# Fitting a minibinder to ribosomal protein uL22

A binder at this site must cover a patch of hydrocarbon and aromatic side chains while accommodating both positive and negative charges around it. The target is the large ribosomal subunit protein uL22 from Bacillota, and the binder is a helical miniprotein of 71 residues. All structures and binding effects described here come from computation, not from experiment.

Target sequence: MSRDELTKQRYKLVKKKPTHRKSNRPAILTKNEKKKLGIGKDEGRAILQYARISPSKVKIVIDLIRGKDLDEAYAIIRYTPKAASEILIKLLKSAEANAVNNNDLDRDKLYVAEAYANQGPTLKRIRPRARGSANRIRKRTSHISLVVRERE

Starting binder: DENFFPGLSEEERRDLMRFLRIQVRRIAEARDEELFEGFIGLYEDLMSEEIFERFYAHQLRLYEYFYRLSQ

Co-folded model of the target and the binder:
């Protein structure tokens, strides 16, 4: 079933599903409803929250790998500096495993279909200073998402 | 011919420089100056300020070359 067909079926299911809310928002599908419709079976998705890396650094690498075949994405990540590469290699492996092992997708057709990073909380610590220098220790975090799909 | 990565073996340095050239070409073909600055900036902490200035100049010449070549 194509992704467009899955989207259309999800829309129809949400329109028919009764809602307990008075808003116009579509109803949230249960796990069982998602399984019946095969939602998410055409992809491998992995998310890492609170990654200890700045969003600006990870976004650079994400921009390089978006749209690339899986093997090329791994090669790109391998040659980037260690802070980003270690995190992204693990996350991409998780997305691959979800696609191949859980959803029986063809590894040879996988590509990075979606990739994005959002800013997470900034971790700050206040430290006394002997002279009036500002404490500039900022520990930014990122919420990172990768989705792999089969090329058509 | 300058060795920007003296801690790497000759093979490792060759592979990394080839990788850099490939990515700079792609970025230049996409005309994405902001991505070029960010990508090359990923390597700033791996070398001294003096070496990085020459490294940046080297990569910028490649960017401009590929930019013009792809017109």
């Amino acid at each position: 079933m194509s992704r467009d067909e899955l989207t259309k079926q999800r829309y129809k299911l949400v329109k028919k599903k009764p809602t307990h809310r008075k808003s116009n928002r579509p109803a949230i599908l249960t796990k069982n409803e998602k399984k019946k419709l095969g939602i998410g079976k055409d992809e491998g998705r992995a998310i890492l929250q609170y990654a200890r890396i700045s969003p600006s650094k990870v976004k650079i690498v994400i921009d390089l790998i978006r749209g690339k075949d899986l093997d090329e994405a791994y090669a790109i990540i391998r040659y980037t500096p260690k802070a980003a590469s270690e995190i992204l290699i693990k996350l991409l492996k998780s997305a691959e495993a979800n696609a191949v092992n859980n959803n029986d997708l063809d590894r040879d057709k996988l590509y990075v279909a979606e990739a994005y990073a959002n800013q997470g909380p900034t971790l700050k610590r206040i430290r006394p200073r002997a002279r009036g220098s500002a404490n500039r220790i900022r520990k930014r975090t990122s919420h990172i998402s990768l989705v792999v799909r089969e090329r058509e | 011919d300058e060795n920007f990565f003296p801690g790497l073996s000759e093979e490792e340095r060759r592979d990394l420089m080839r990788f850099l050239r490939i990515q700079v070409r792609r970025i230049a073909e996409a005309r994405d100056e902001e991505l070029f600055e960010g990508f090359i900036g990923l390597y700033e902490d791996l070398m001294s300020e003096e070496i990085f200035e020459r490294f940046y100049a080297h990569q910028l010449r490649l960017y401009e070359y590929f930019y013009r070549l792809s017109q």

The target presents Ile60, Leu64, Ile76, Tyr79 and Pro81, along with the charged Lys57, Asp63, Lys68 and Glu72. The binder meets them with its first two helices. Each round makes a mutation in the template, meaning the best design so far, and compares the result with it.

## Round 1

Q: Binder Glu44, in helix 2, has no steady contact with the target. What does Glu44→Arg do?

A: The modelled interaction gets stronger, and the mutation enters the template. Arg44 makes no steady contact either, so any benefit of the charge reversal is presumably indirect.

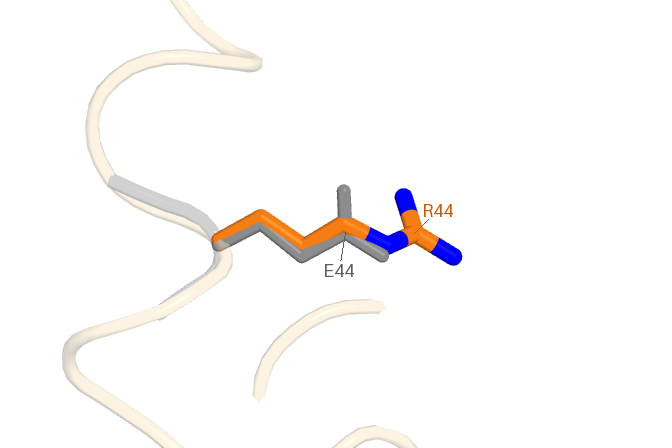
Glu44→Arg, with the old side chain in gray and the new in orange; target residues, blue in the close-ups, are too distant to appear here. In every panel, a dashed line is a polar contact in that particular model; a bond that most other predictions lack is treated as absent in the text.

## Round 2

Q: Binder Arg26, in helix 1, forms a salt bridge with target Glu72 and lies near the like charge of Lys68. How does Arg26→Ala fare?

A: It scores below the template, so arginine stays. Alanine keeps no steady hold on the target. The salt bridge seems to be worth more than any relief from repulsion by Lys68.

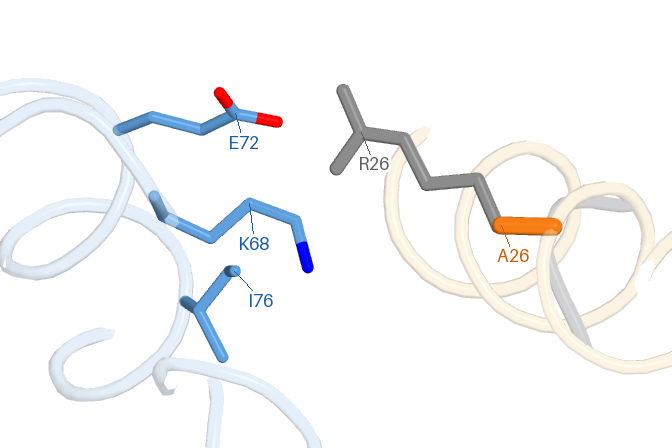
Arg26→Ala beside target Lys68, Glu72 and Ile76.

## Round 3

Q: Binder Leu42, in helix 2, nestles against target Lys57, Ile60 and Pro81. What follows from Leu42→His?

A: The variant is far less likely to bind, by the model, and is dropped. It cannot be placed reliably on the target. A flat, polar ring probably suits these hydrocarbon surfaces poorly.

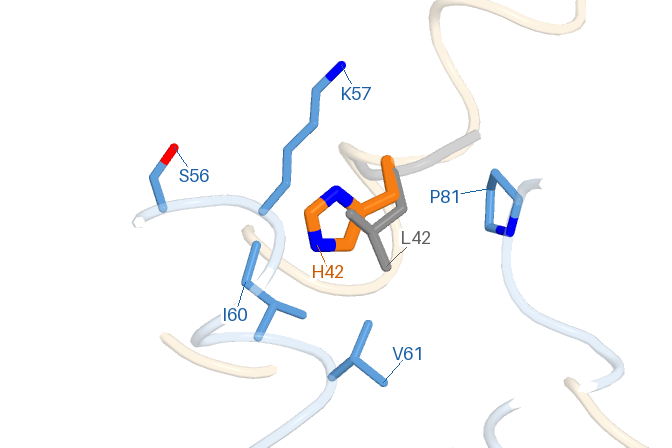
Leu42→His, laid onto the template's pose, with target Ser56, Lys57, Ile60, Val61 and Pro81.

## Round 4

Q: With the same leucine against target Lys57, Ile60 and Pro81, what is expected of Leu42→Ile?

A: It is expected to hurt badly, and leucine remains. Again the binding arrangement is uncertain. Isoleucine is equally large and nonpolar but branches nearer the backbone, which suggests that shape matters here as well as hydrophobicity.

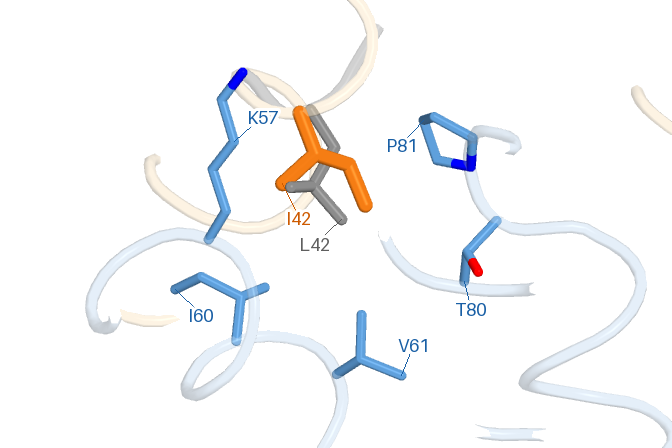
Leu42→Ile with target Lys57, Ile60, Val61, Thr80 and Pro81.

## Round 5

Q: Binder Leu16, in helix 1, rests against target Tyr79. How does Leu16→Ile compare?

A: It is inferior by the score and is discarded. Ile16 only grazes Tyr79. Moving the branch toward the backbone likely leaves less bulk within reach of the ring.

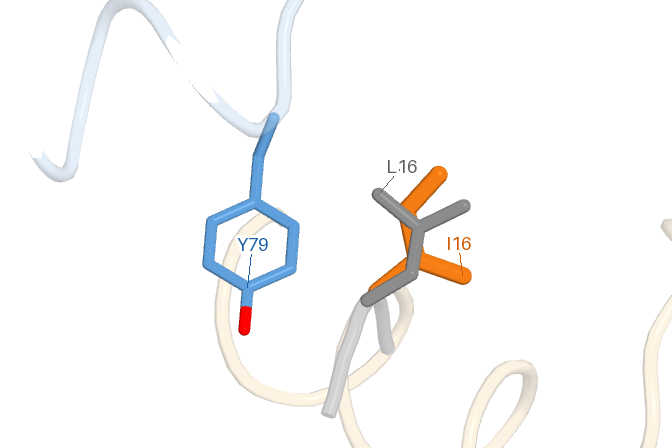
Leu16→Ile next to target Tyr79.

## Round 6

Q: Binder Leu35, in helix 2, lies against target Ile60 and Asp63. What happens with Leu35→Val?

A: The modelled interaction gets much weaker, so the template is unchanged. No dependable docking emerges. Valine may be too short to reach the target, and it is also less comfortable in a helix.

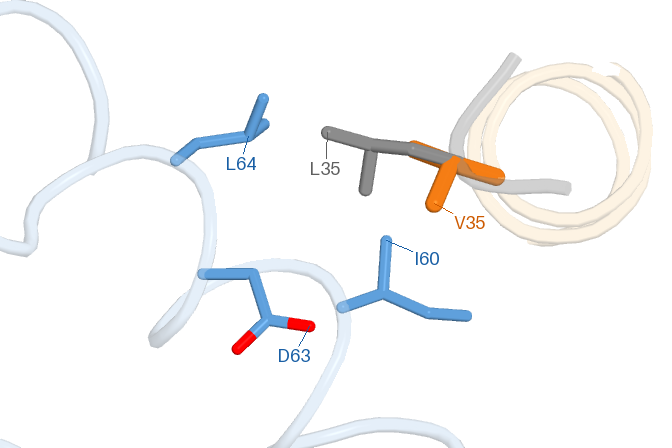
Leu35→Val with target Ile60, Asp63 and Leu64.

## Round 7

Q: Binder Tyr43, in helix 2, hydrogen-bonds to the backbone of target Tyr79 and leans on Pro81. What is the effect of Tyr43→His?

A: The variant scores far below the template and is set aside. Its position on the target is unresolved. Histidine can form hydrogen bonds, but it probably lacks the length to replace tyrosine's hydroxyl, and it offers proline a smaller ring.

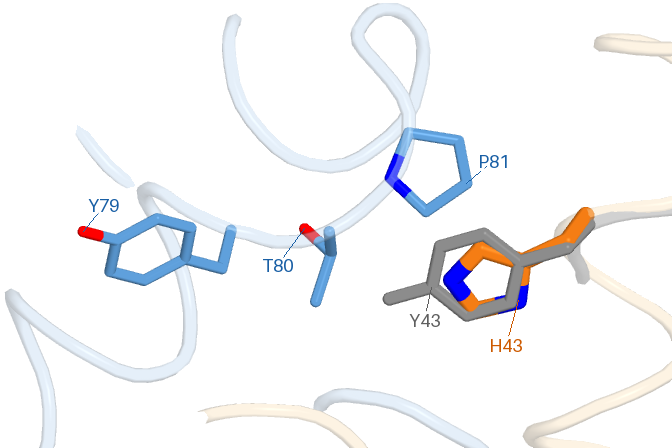
Tyr43→His with target Tyr79, Thr80 and Pro81.

## Round 8

Q: Binder Leu16 still rests against target Tyr79. How does Leu16→Met compare?

A: It is superior by the score and joins Arg44 in the template. Met16 keeps the contact with Tyr79. A longer, flexible chain may settle against the ring more easily, consistent with the poorer reach of isoleucine.

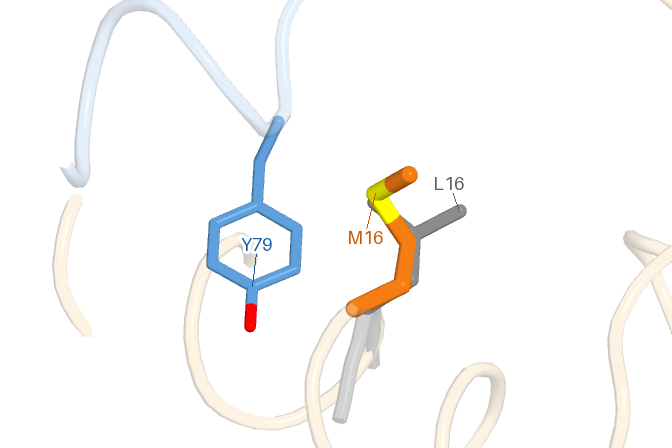
Leu16→Met next to target Tyr79.

## Round 9

Q: Binder Glu33, in helix 2, makes no lasting contact with the target. What does Glu33→Arg do?

A: By the model, the variant is more likely to bind, and it becomes the template. Arg33 also stays clear of the target, so contacts do not explain the gain. As at position 44, a negative charge on an acid-rich binder has turned positive, which may help indirectly.

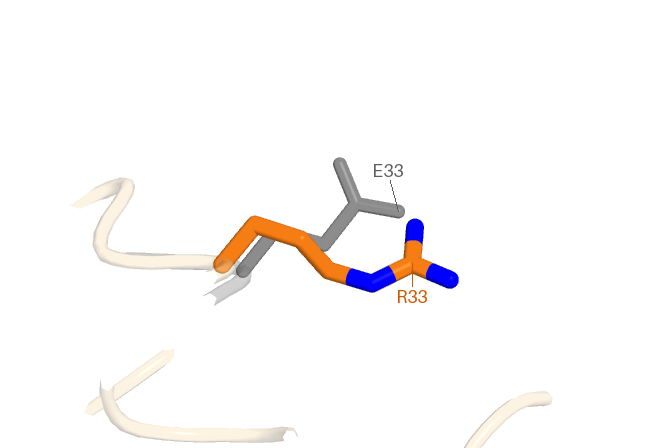
Glu33→Arg, with no target residue near enough to draw.

## Round 10

Q: Binder Leu42 touches target Ile60, Pro81 and the positively charged Lys57. How does Leu42→Glu fare?

A: The modelled interaction becomes far weaker, and leucine is retained. The variant has no trustworthy placement. Any attraction to Lys57 probably cannot repay the cost of burying a carboxylate among nonpolar groups.

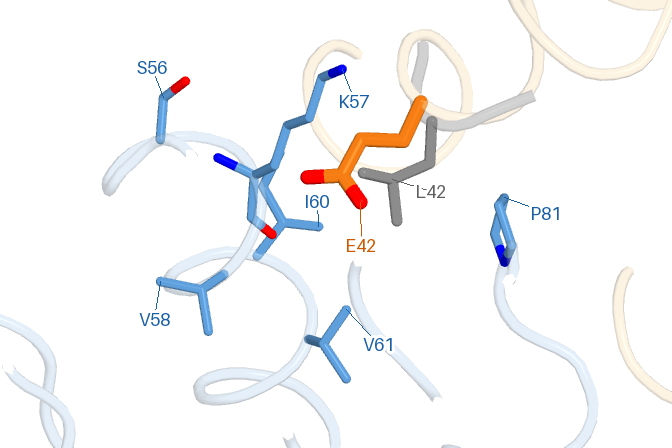
Leu42→Glu, laid onto the template's pose, with target Ser56, Lys57, Val58, Ile60, Val61 and Pro81.

## Round 11

Q: Binder Gln23, in helix 1, lightly brushes target Leu64 and Ile76. What follows from Gln23→Asn?

A: This mutation is expected to hurt greatly and is not kept. Asn23 brushes only Leu64, and binder Leu35 loses its contact with target Asp63. Shortening the chain by one methylene may unsettle neighboring packing, though these small contact changes hardly explain so large a drop.

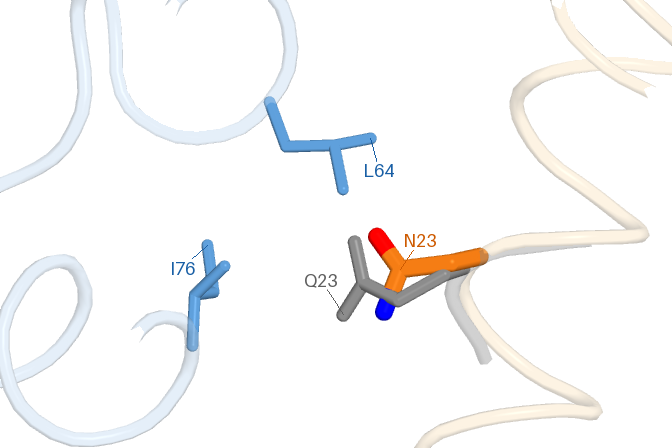
Gln23→Asn with target Leu64 and Ile76.

## Round 12

Q: Binder Arg33 has no steady partner on the target. What happens with Arg33→Phe?

A: The variant scores below the template, and arginine stays. Phe33 finds no partner either, while binder Leu35 slips away from target Asp63. Since arginine outscores both glutamate and phenylalanine, positive charge or its affinity for a helical backbone may be what counts.

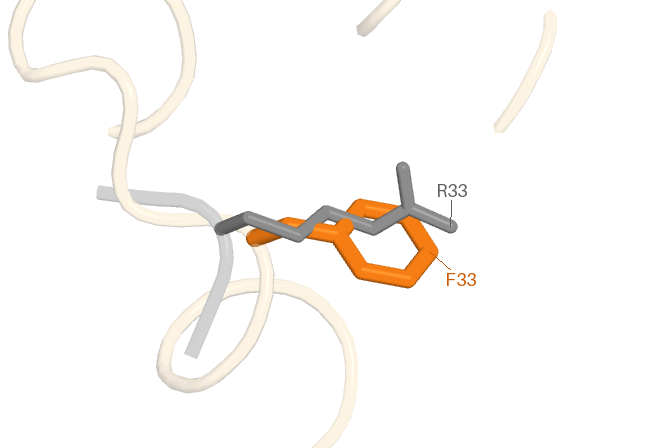
Arg33→Phe, with no target residue near enough to draw.

## Round 13

Q: Binder Leu20, in helix 1, does not consistently touch the target. What is expected of Leu20→Phe?

A: It is expected to help and is carried forward. Phe20 gains no steady target contact. The larger ring might improve packing within the binder, but the interface contacts offer no explanation.

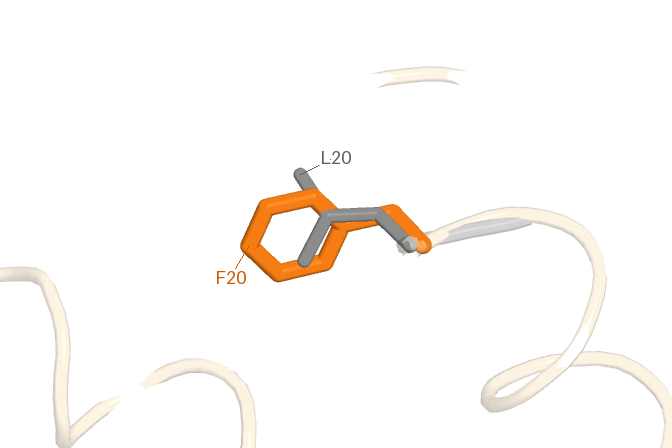
Leu20→Phe, with no target residue near enough to draw.

## Round 14

Q: In the template, binder Leu35 sits against target Ile60 and Asp63. What is the effect of Leu35→His?

A: The modelled interaction strengthens, and the template takes histidine. His35 keeps both contacts, adds Leu64 and hydrogen-bonds to the backbone of Ile60. Together with the valine result, this suggests that the position needs reach and rewards a polar group that finds a partner.

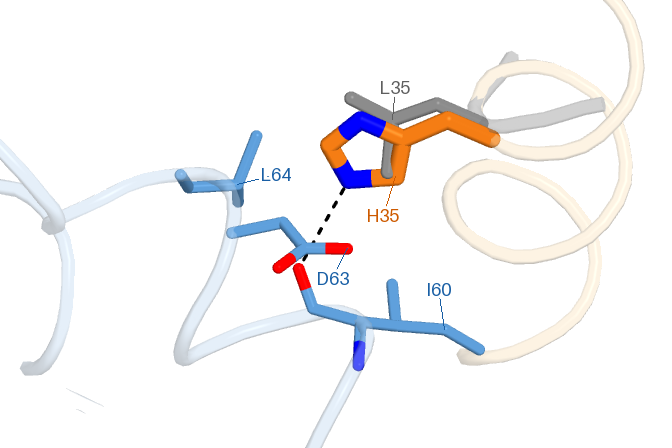
Leu35→His with target Ile60, Asp63 and Leu64.

## Round 15

Q: Binder Leu46, in helix 2, presses against target Pro81. How does Leu46→Asn compare?

A: It is far inferior by the score, so leucine stays. Asn46 makes only glancing contact with Pro81. The polar amide likely gives poor cover to proline's hydrocarbon ring, and asparagine may also weaken the helix.

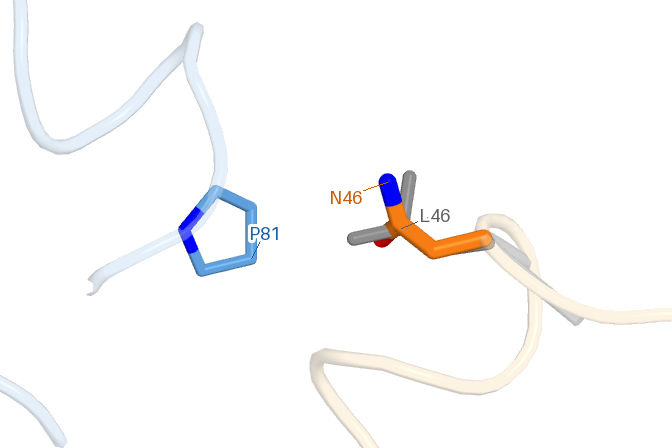
Leu46→Asn next to target Pro81.

## Round 16

Q: Binder Phe19, in helix 1, lies against target Ile76 and Tyr79. What does Phe19→Ile do?

A: The model makes binding much less likely, and phenylalanine is kept. Ile19 touches both residues and adds Ala75, but the binder shifts on the target. The broad aromatic ring probably sets a fit that an extra contact cannot replace.

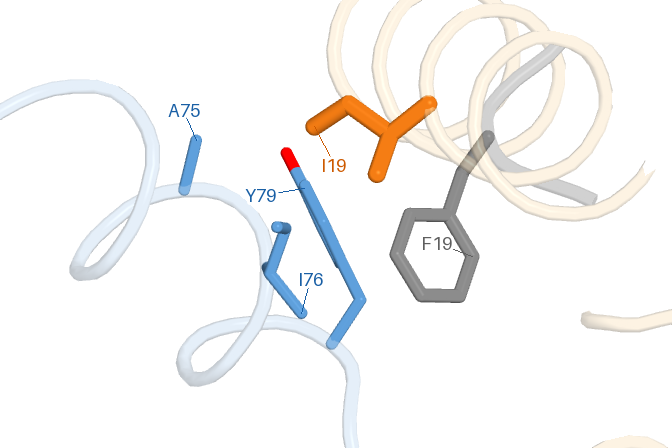
Phe19→Ile with target Ala75, Ile76 and Tyr79.

## The resulting design

The best design is the template from round 14, carrying Leu16→Met + Leu20→Phe + Glu33→Arg + Leu35→His + Glu44→Arg. It scores far above the starting binder, and its interface is predicted with confidence.

Final binder: DENFFPGLSEEERRDMMRFFRIQVRRIAEARDREHFEGFIGLYRDLMSEEIFERFYAHQLRLYEYFYRLSQ

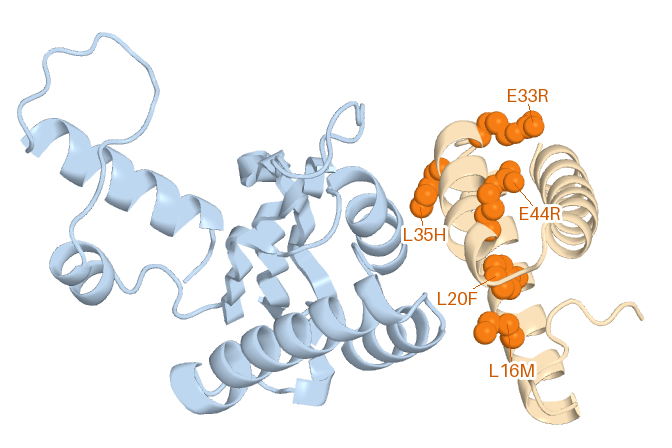
The whole final complex, with the target in pale blue, the binder in pale orange and the side chains that differ from the start as orange spheres.

## What this target wants from a binder

On binder helix 2, the predictions favor leucine at 42 against target Lys57, Ile60 and Pro81, and leucine at 46 against Pro81. Tyr43 and His35 each combine packing with a hydrogen bond to the target backbone, at Tyr79 and Ile60 respectively.

On helix 1, they favor flexible Met16 and aromatic Phe19 against target Tyr79, the full length of Gln23 against Ile76, and Arg26 paired with Glu72. Binder Ile27 and Phe39 cover target Leu64, though neither was varied. Away from direct contact, Phe20, Arg33 and Arg44 are preferred for reasons that remain uncertain.

The predictions argue against branching next to the backbone at binder positions 16, 19, 35 and 42, against the polar replacements tried at 42 and 46, and against shorter side chains at 23, 26 and 43. They favor close-fitting nonpolar surfaces, with hydrogen-bonding groups placed where they can reach a partner.